# Nanobody variants against a Ferrovibrio response regulator

The target is a response regulator transcription factor from Ferrovibrio.

Target sequence: MSGETRQIIYVIDDDDVVRDSLKVLLEVRQYHVRDFESGDQFLAENPDLSDCCLIVDVHMPGMTGLDLLGVLRQRGETMPAILITGRRDSHIEAQAAALGQVTLLDKPLPHSRLFSTIEQMLARI

Starting nanobody, numbered sequentially: DVQLVESGGGLVQPGGSLRLSCAASGFTSRLLIMGWFRQAPGKEREFIGAILTFNGDTYYAVSEKGRFTISRDNSKNTLYLQMNSLRPEDTAVYYCAATVRVLHDFGAEDFAYWGQGTLVTVSS

Every structure and binding outcome here comes from prediction, not measurement.

Step 1. The starting nanobody, the first template, receives N55T+R101V. In CDR2, N55 hydrogen-bonds to the backbone of target A98; in CDR3, R101 forms a salt bridge with target D67 and a hydrogen bond to the backbone of target G62. Computed binding goes down, and the template is kept. The variant has no reliable pose, plausibly because valine can make neither of the arginine's polar contacts, though N55T may contribute.

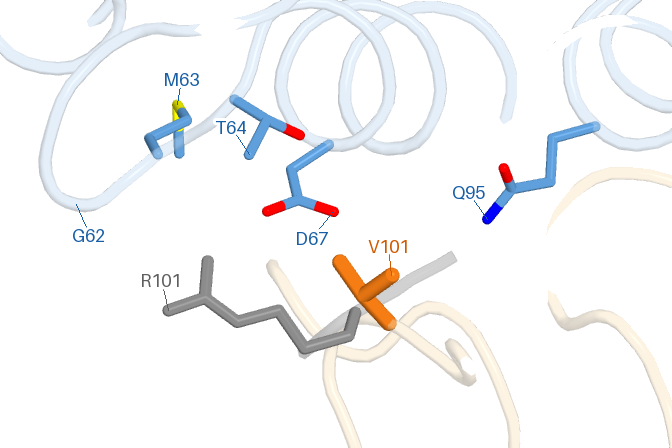
R101V on the template's pose near target G62, T64 and D67, with the old side chain gray, the new one orange and target residues blue. Throughout, dashed lines are the polar contacts of just the one model drawn; only those that persist from model to model count as bonds in the text.

Step 2. L31I+A108P alters a CDR1 leucine that grazes target Q74 and a CDR3 alanine with no lasting target contact. The variant scores far above the template and takes its place. I31 and P108 touch the target no more than their predecessors, but target Q74 gains hydrogen bonds to binder T53 and the backbone of binder S29. A branched isoleucine or a rigid proline may steady the loops, although their effects cannot be separated.

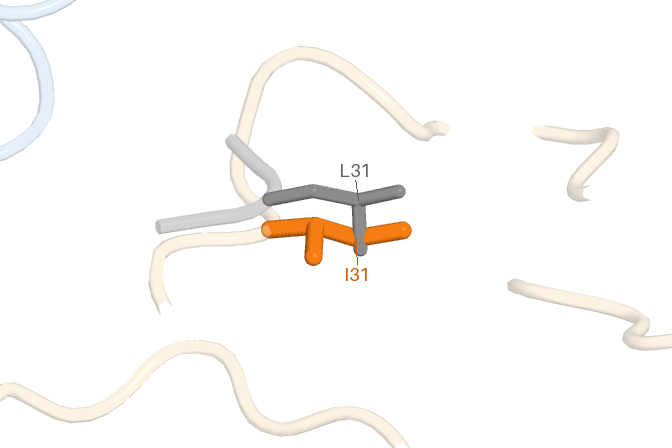
L31I, with no target residue near enough to be drawn.

Step 3. The next replacements are R30T+I31V, both in CDR1. R30 forms a salt bridge with target D40 and lies against target M63, while I31 brushes target Q74. Computed binding falls steeply, so neither is kept. The model cannot place the variant with confidence. Threonine is short and uncharged, making the loss of the salt bridge a likely cause.

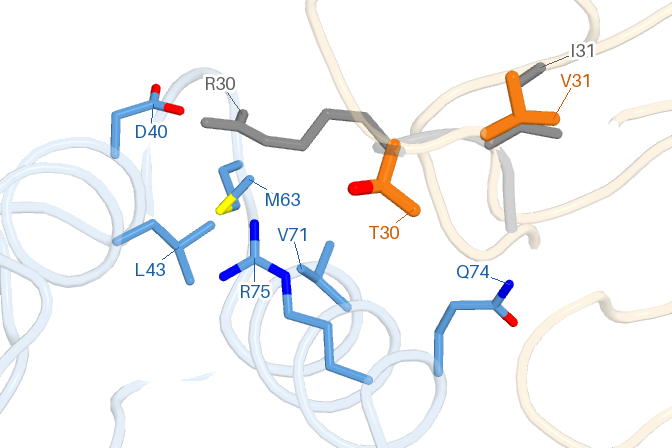
R30T+I31V with target D40, M63, V71 and Q74.

Step 4. S29Y+L32F puts two aromatic rings into CDR1. The S29 backbone bonds to target Q74, and L32 rests on target D67, G70 and V71. This pair scores far below the template and is dropped. No dependable complex emerges. Phenylalanine may fit the helix surface less well than leucine, or tyrosine may disturb the loop.

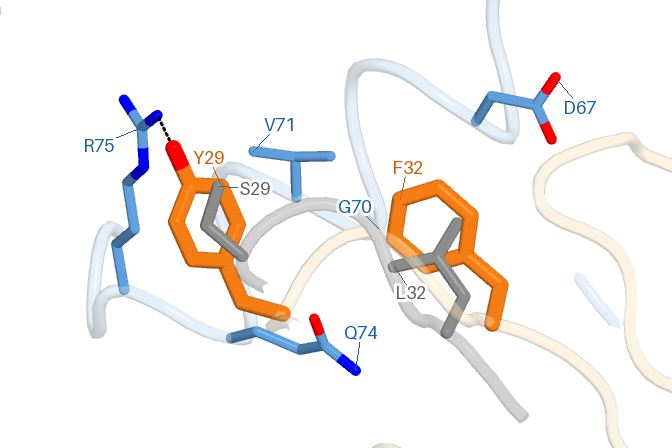
S29Y+L32F with target D67, G70, V71 and Q74.

Step 5. F54Y+H104R changes a CDR2 ring that covers target G70, R73, Q74, A98 and L99, and a CDR3 histidine that leans on target H91. Computed binding is about level, and the template stays. Both new residues keep these partners; binder T53 gains packing against target Q74, and binder V102 loses its backbone bond to target Q95. Tyrosine preserves the six-membered ring, which probably explains its tolerance.

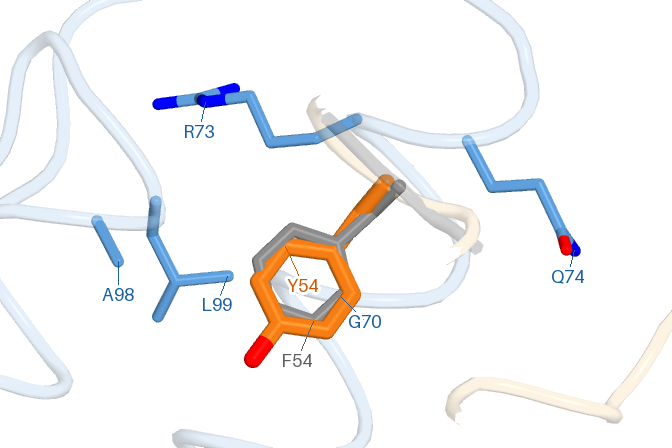
F54Y with target G70, R73, Q74, A98 and L99.

Step 6. V102F+H104R pairs the same replacement at target H91 with another in CDR3. V102 touches target L66 and Q95, and its backbone bonds to target D67 and Q95. The variant scores roughly even with the template, which is retained. F102 keeps these contacts and also reaches target L99, while R104 still meets target H91. Backbone bonds need no particular side chain, which may be why the larger residue matters little.

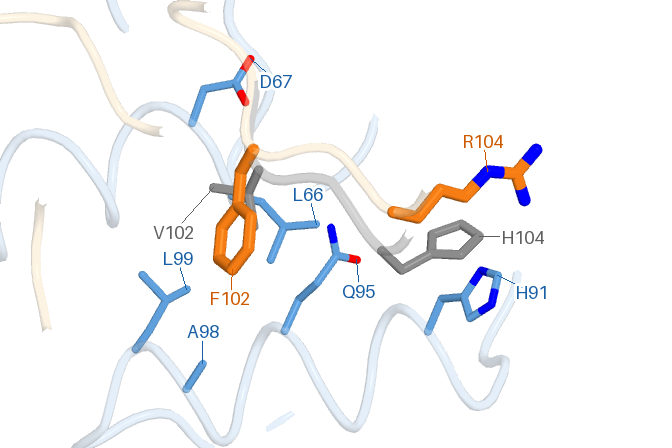
V102F+H104R with target L66, D67, H91, Q95 and L99.

Step 7. In S29D+L32M, aspartate replaces the serine whose backbone bonds to target Q74, and methionine replaces the leucine on target D67, G70 and V71. Computed binding drops sharply, and the pair is discarded. The pose is uncertain. Flexible methionine may not reproduce leucine's branched shape, but the new charge at binder position 29 could also be responsible.

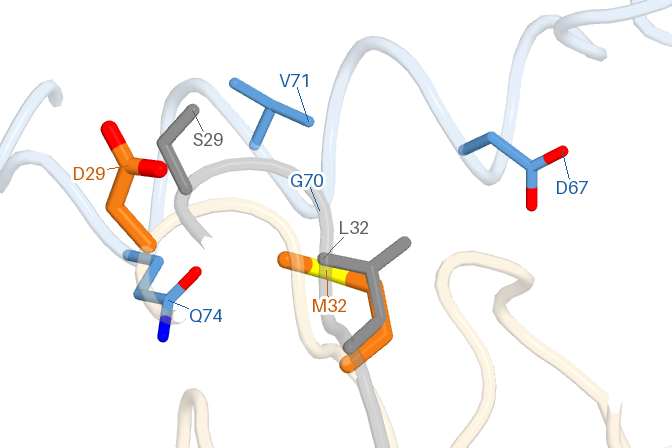
S29D+L32M with target D67, G70, V71 and Q74.

Step 8. F54W+R101Y enlarges the ring lying between target Q74 and A98 and exchanges the arginine bonded to target G62 and D67. The result is far below the template, which stands. With no trustworthy pose, the cause can only be inferred: tyrosine cannot form a salt bridge, and tryptophan may be too broad for its site.

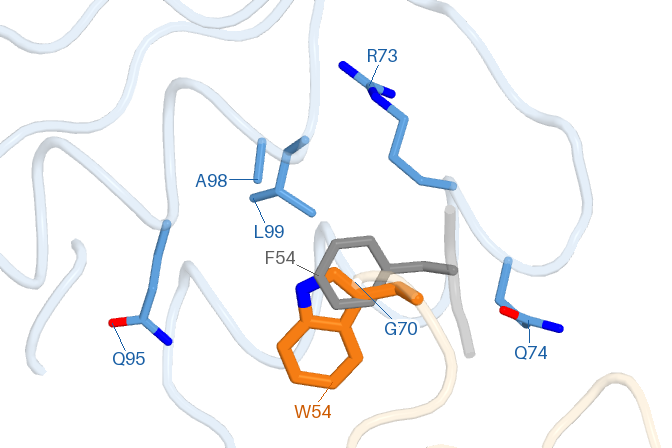
F54W with target G70, R73, Q74, A98 and L99.

Step 9. L32I+H104R alters the binder residues that rest on target D67, G70 and V71 and on target H91, respectively. Computed binding goes down by a wide margin, and the template is unchanged. The variant lacks a convincing placement. Because H104R is tolerated in steps 5 and 6, L32I is the likelier cause; branching closer to the backbone may spoil the fit against the helix.

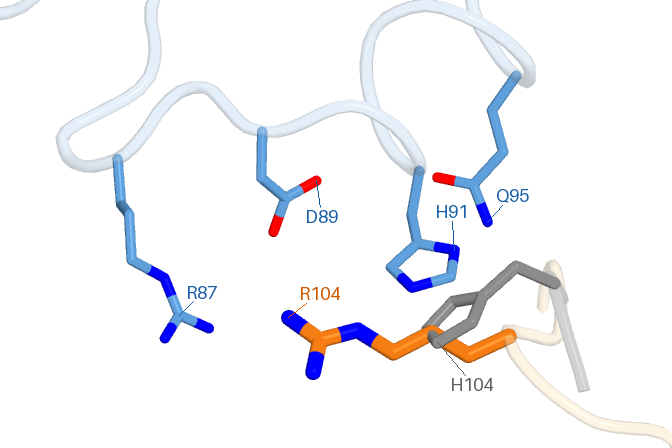
H104R on the template's pose, with target R87, D89, H91 and Q95.

Step 10. N55T+R101D replaces the asparagine bonded to the backbone of target A98 and the arginine paired with target D67. The variant scores far below the template and is set aside. Its contacts cannot be assigned, but an aspartate facing target D67 would be expected to turn attraction into repulsion. Threonine may also miss the bond to target A98.

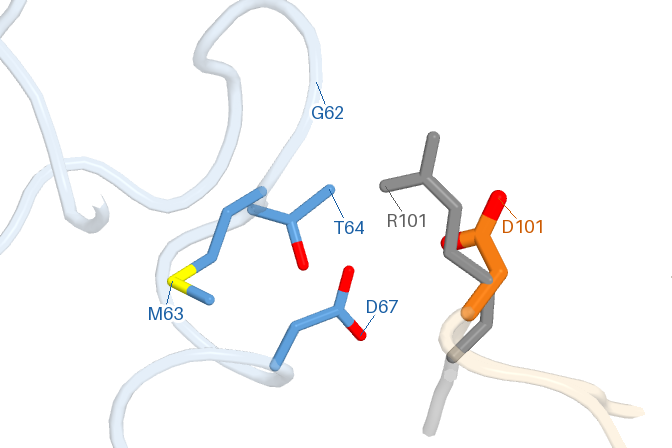
R101D on the template's pose, with target G62, M63, T64 and D67.

Step 11. R30T+F54T substitutes threonine for both the arginine paired with target D40 and the ring spanning target G70, R73, Q74, A98 and L99. A large fall in computed binding leaves the template in place. No pose is well supported. Threonine offers neither a charge nor a broad face, so either replacement could account for the fall.

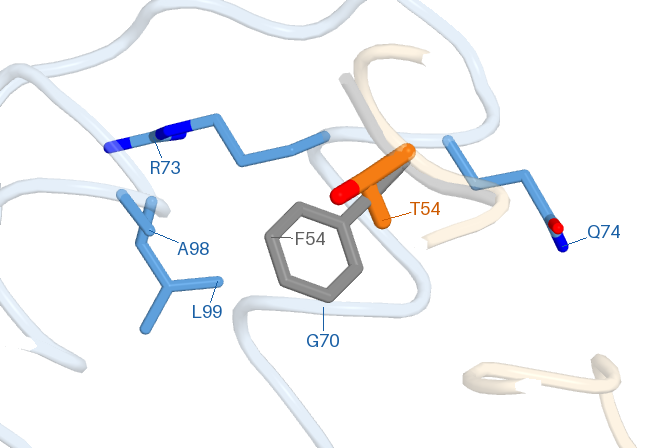
F54T on the template's pose, with target G70, R73, Q74, A98 and L99.

Step 12. I31T+R101H changes a residue that skims target Q74, along with the arginine bonded to target G62 and D67. The pair scores far below the template and is not kept. The binding mode is unresolved. Histidine is shorter than arginine and mostly neutral, so it is probably a poor partner for target D67.

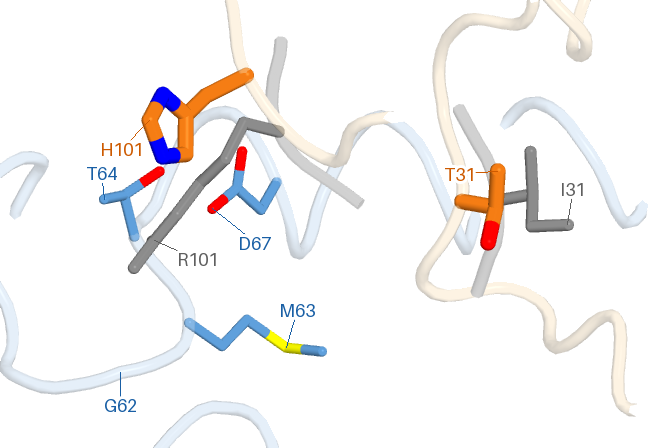
I31T+R101H on the template's pose, with target G62, M63, T64 and D67.

Step 13. I33T+V100T introduces threonine at CDR1 residue I33, which has no persistent target contact, and CDR3 residue V100, which only grazes target D67. Computed binding goes up, and the variant becomes the template. The threonines add no contacts of their own. Elsewhere, the binder's I31 backbone bonds to target Q74, its H104 reaches target Q95, and its V102 leaves target L66. A small adjustment of the loops is possible, but the contacts do not clearly explain the gain.

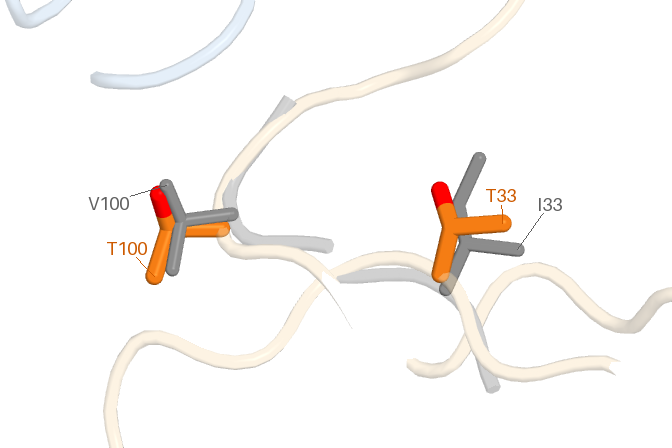
I33T+V100T, with no target residue close enough to appear.

Step 14. I31H+R101F replaces the isoleucine whose backbone now bonds to target Q74 and the arginine paired with target D67. Computed binding goes far down, so the template holds. The model settles on no reliable complex. Phenylalanine would leave target D67 without its charged partner, and histidine may also reshape CDR1.

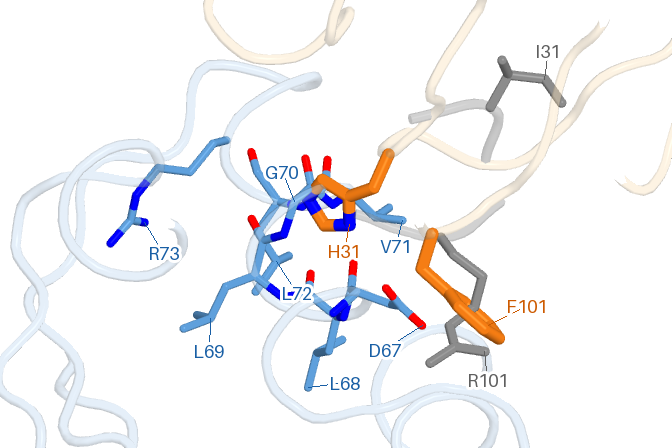
I31H+R101F on the template's pose, with target residues D67 through R73.

Step 15. D57L+R101N changes a CDR2 aspartate in marginal contact with target A98, together with the arginine at target D67. The variant scores below the template and is not adopted. N101 hydrogen-bonds to and lies against target D67, L57 has no stable contact, and binder R30 loses its packing on target V71. A neutral hydrogen bond seems an incomplete substitute for the salt bridge, although D57L may share the cost.

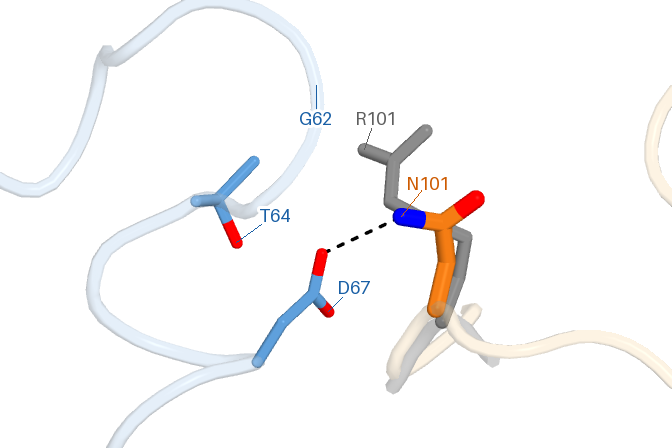
R101N with target G62, T64 and D67.

Step 16. F54H+L103I alters the ring between target Q74 and A98 and a CDR3 leucine that lightly touches target Q95. Computed binding declines steeply, and both replacements are dropped. No credible pose results. Histidine is smaller and more polar than phenylalanine or tyrosine and may cover this patch poorly; an effect of L103I cannot be excluded.

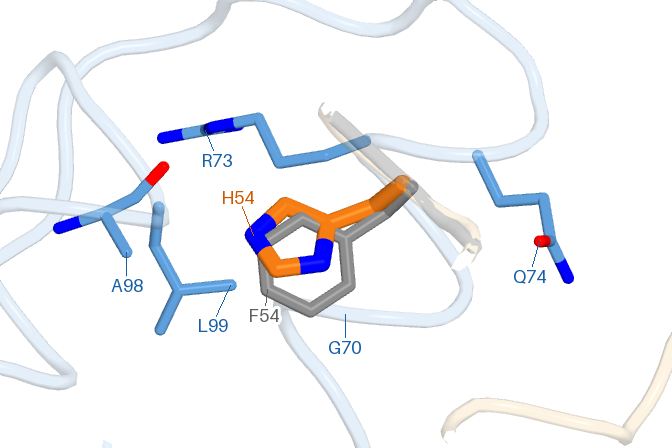
F54H on the template's pose, with target G70, R73, Q74, A98 and L99.

Step 17. T53Y+R101N exchanges the threonine hydrogen-bonded to target Q74 and the arginine paired with target D67. This variant lands far below the template, which remains. It cannot be placed reliably, whereas the R101N variant of step 15 can. That difference suggests that a bulky tyrosine near target Q74 adds to the cost of losing the charge.

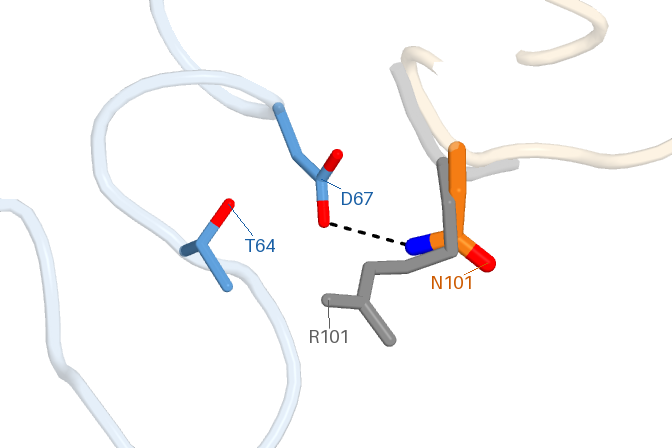
R101N with target T64 and D67.

Step 18. L52R+R101Y puts arginine at a CDR2 position that brushes target A98 and tyrosine at the one paired with target D67. Computed binding falls heavily, and the template is kept. The complex is too uncertain to yield contacts. As in step 8, tyrosine cannot supply the salt bridge, and a positive charge on another loop apparently does not compensate.

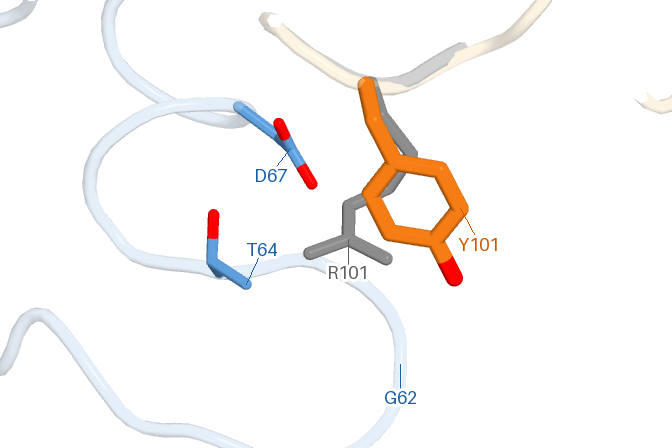
R101Y on the template's pose, with target G62, T64 and D67.

The best design is the template from step 13, carrying L31I+I33T+V100T+A108P. It scores far above the starting nanobody, and its interface is predicted with moderate confidence.

Final sequence: DVQLVESGGGLVQPGGSLRLSCAASGFTSRILTMGWFRQAPGKEREFIGAILTFNGDTYYAVSEKGRFTISRDNSKNTLYLQMNSLRPEDTAVYYCAATTRVLHDFGPEDFAYWGQGTLVTVSS

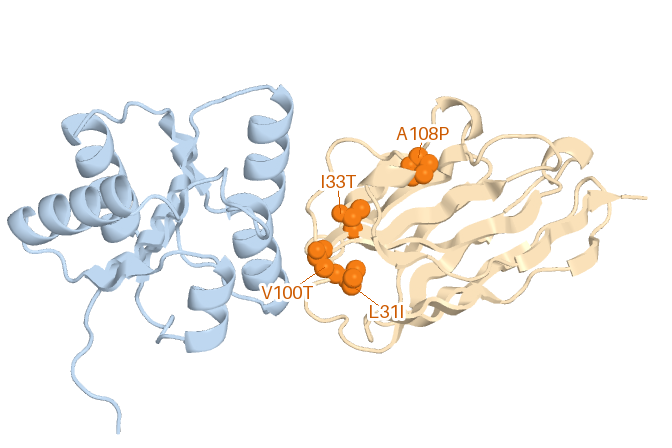
The final complex, with the target pale blue, the binder pale orange and side chains that differ from the start as orange spheres.

The predictions favor a binder that pairs R30 with target D40 and R101 with target D67, and that lays nonpolar side chains on the target helices. These are leucine at binder position 32, against target G70 and V71, and phenylalanine or tyrosine at 54, reaching from target G70 to L99. Hydrogen bonds complete the site: binder T53 and the S29 and I31 backbones meet target Q74, binder N55 meets the backbone of target A98, and the binder V102 backbone meets target D67 and Q95. Binder position 102 accepts valine or phenylalanine, and 104 histidine or arginine.

The computed gains come from pairs of replacements at the margins of the interface, I31 with P108 and T33 with T100. The predictions disfavor removing either arginine, reshaping L32, placing tryptophan, histidine or threonine at 54, or placing tyrosine at 53. Since every replacement is tested alongside another, these preferences for single positions remain inferences.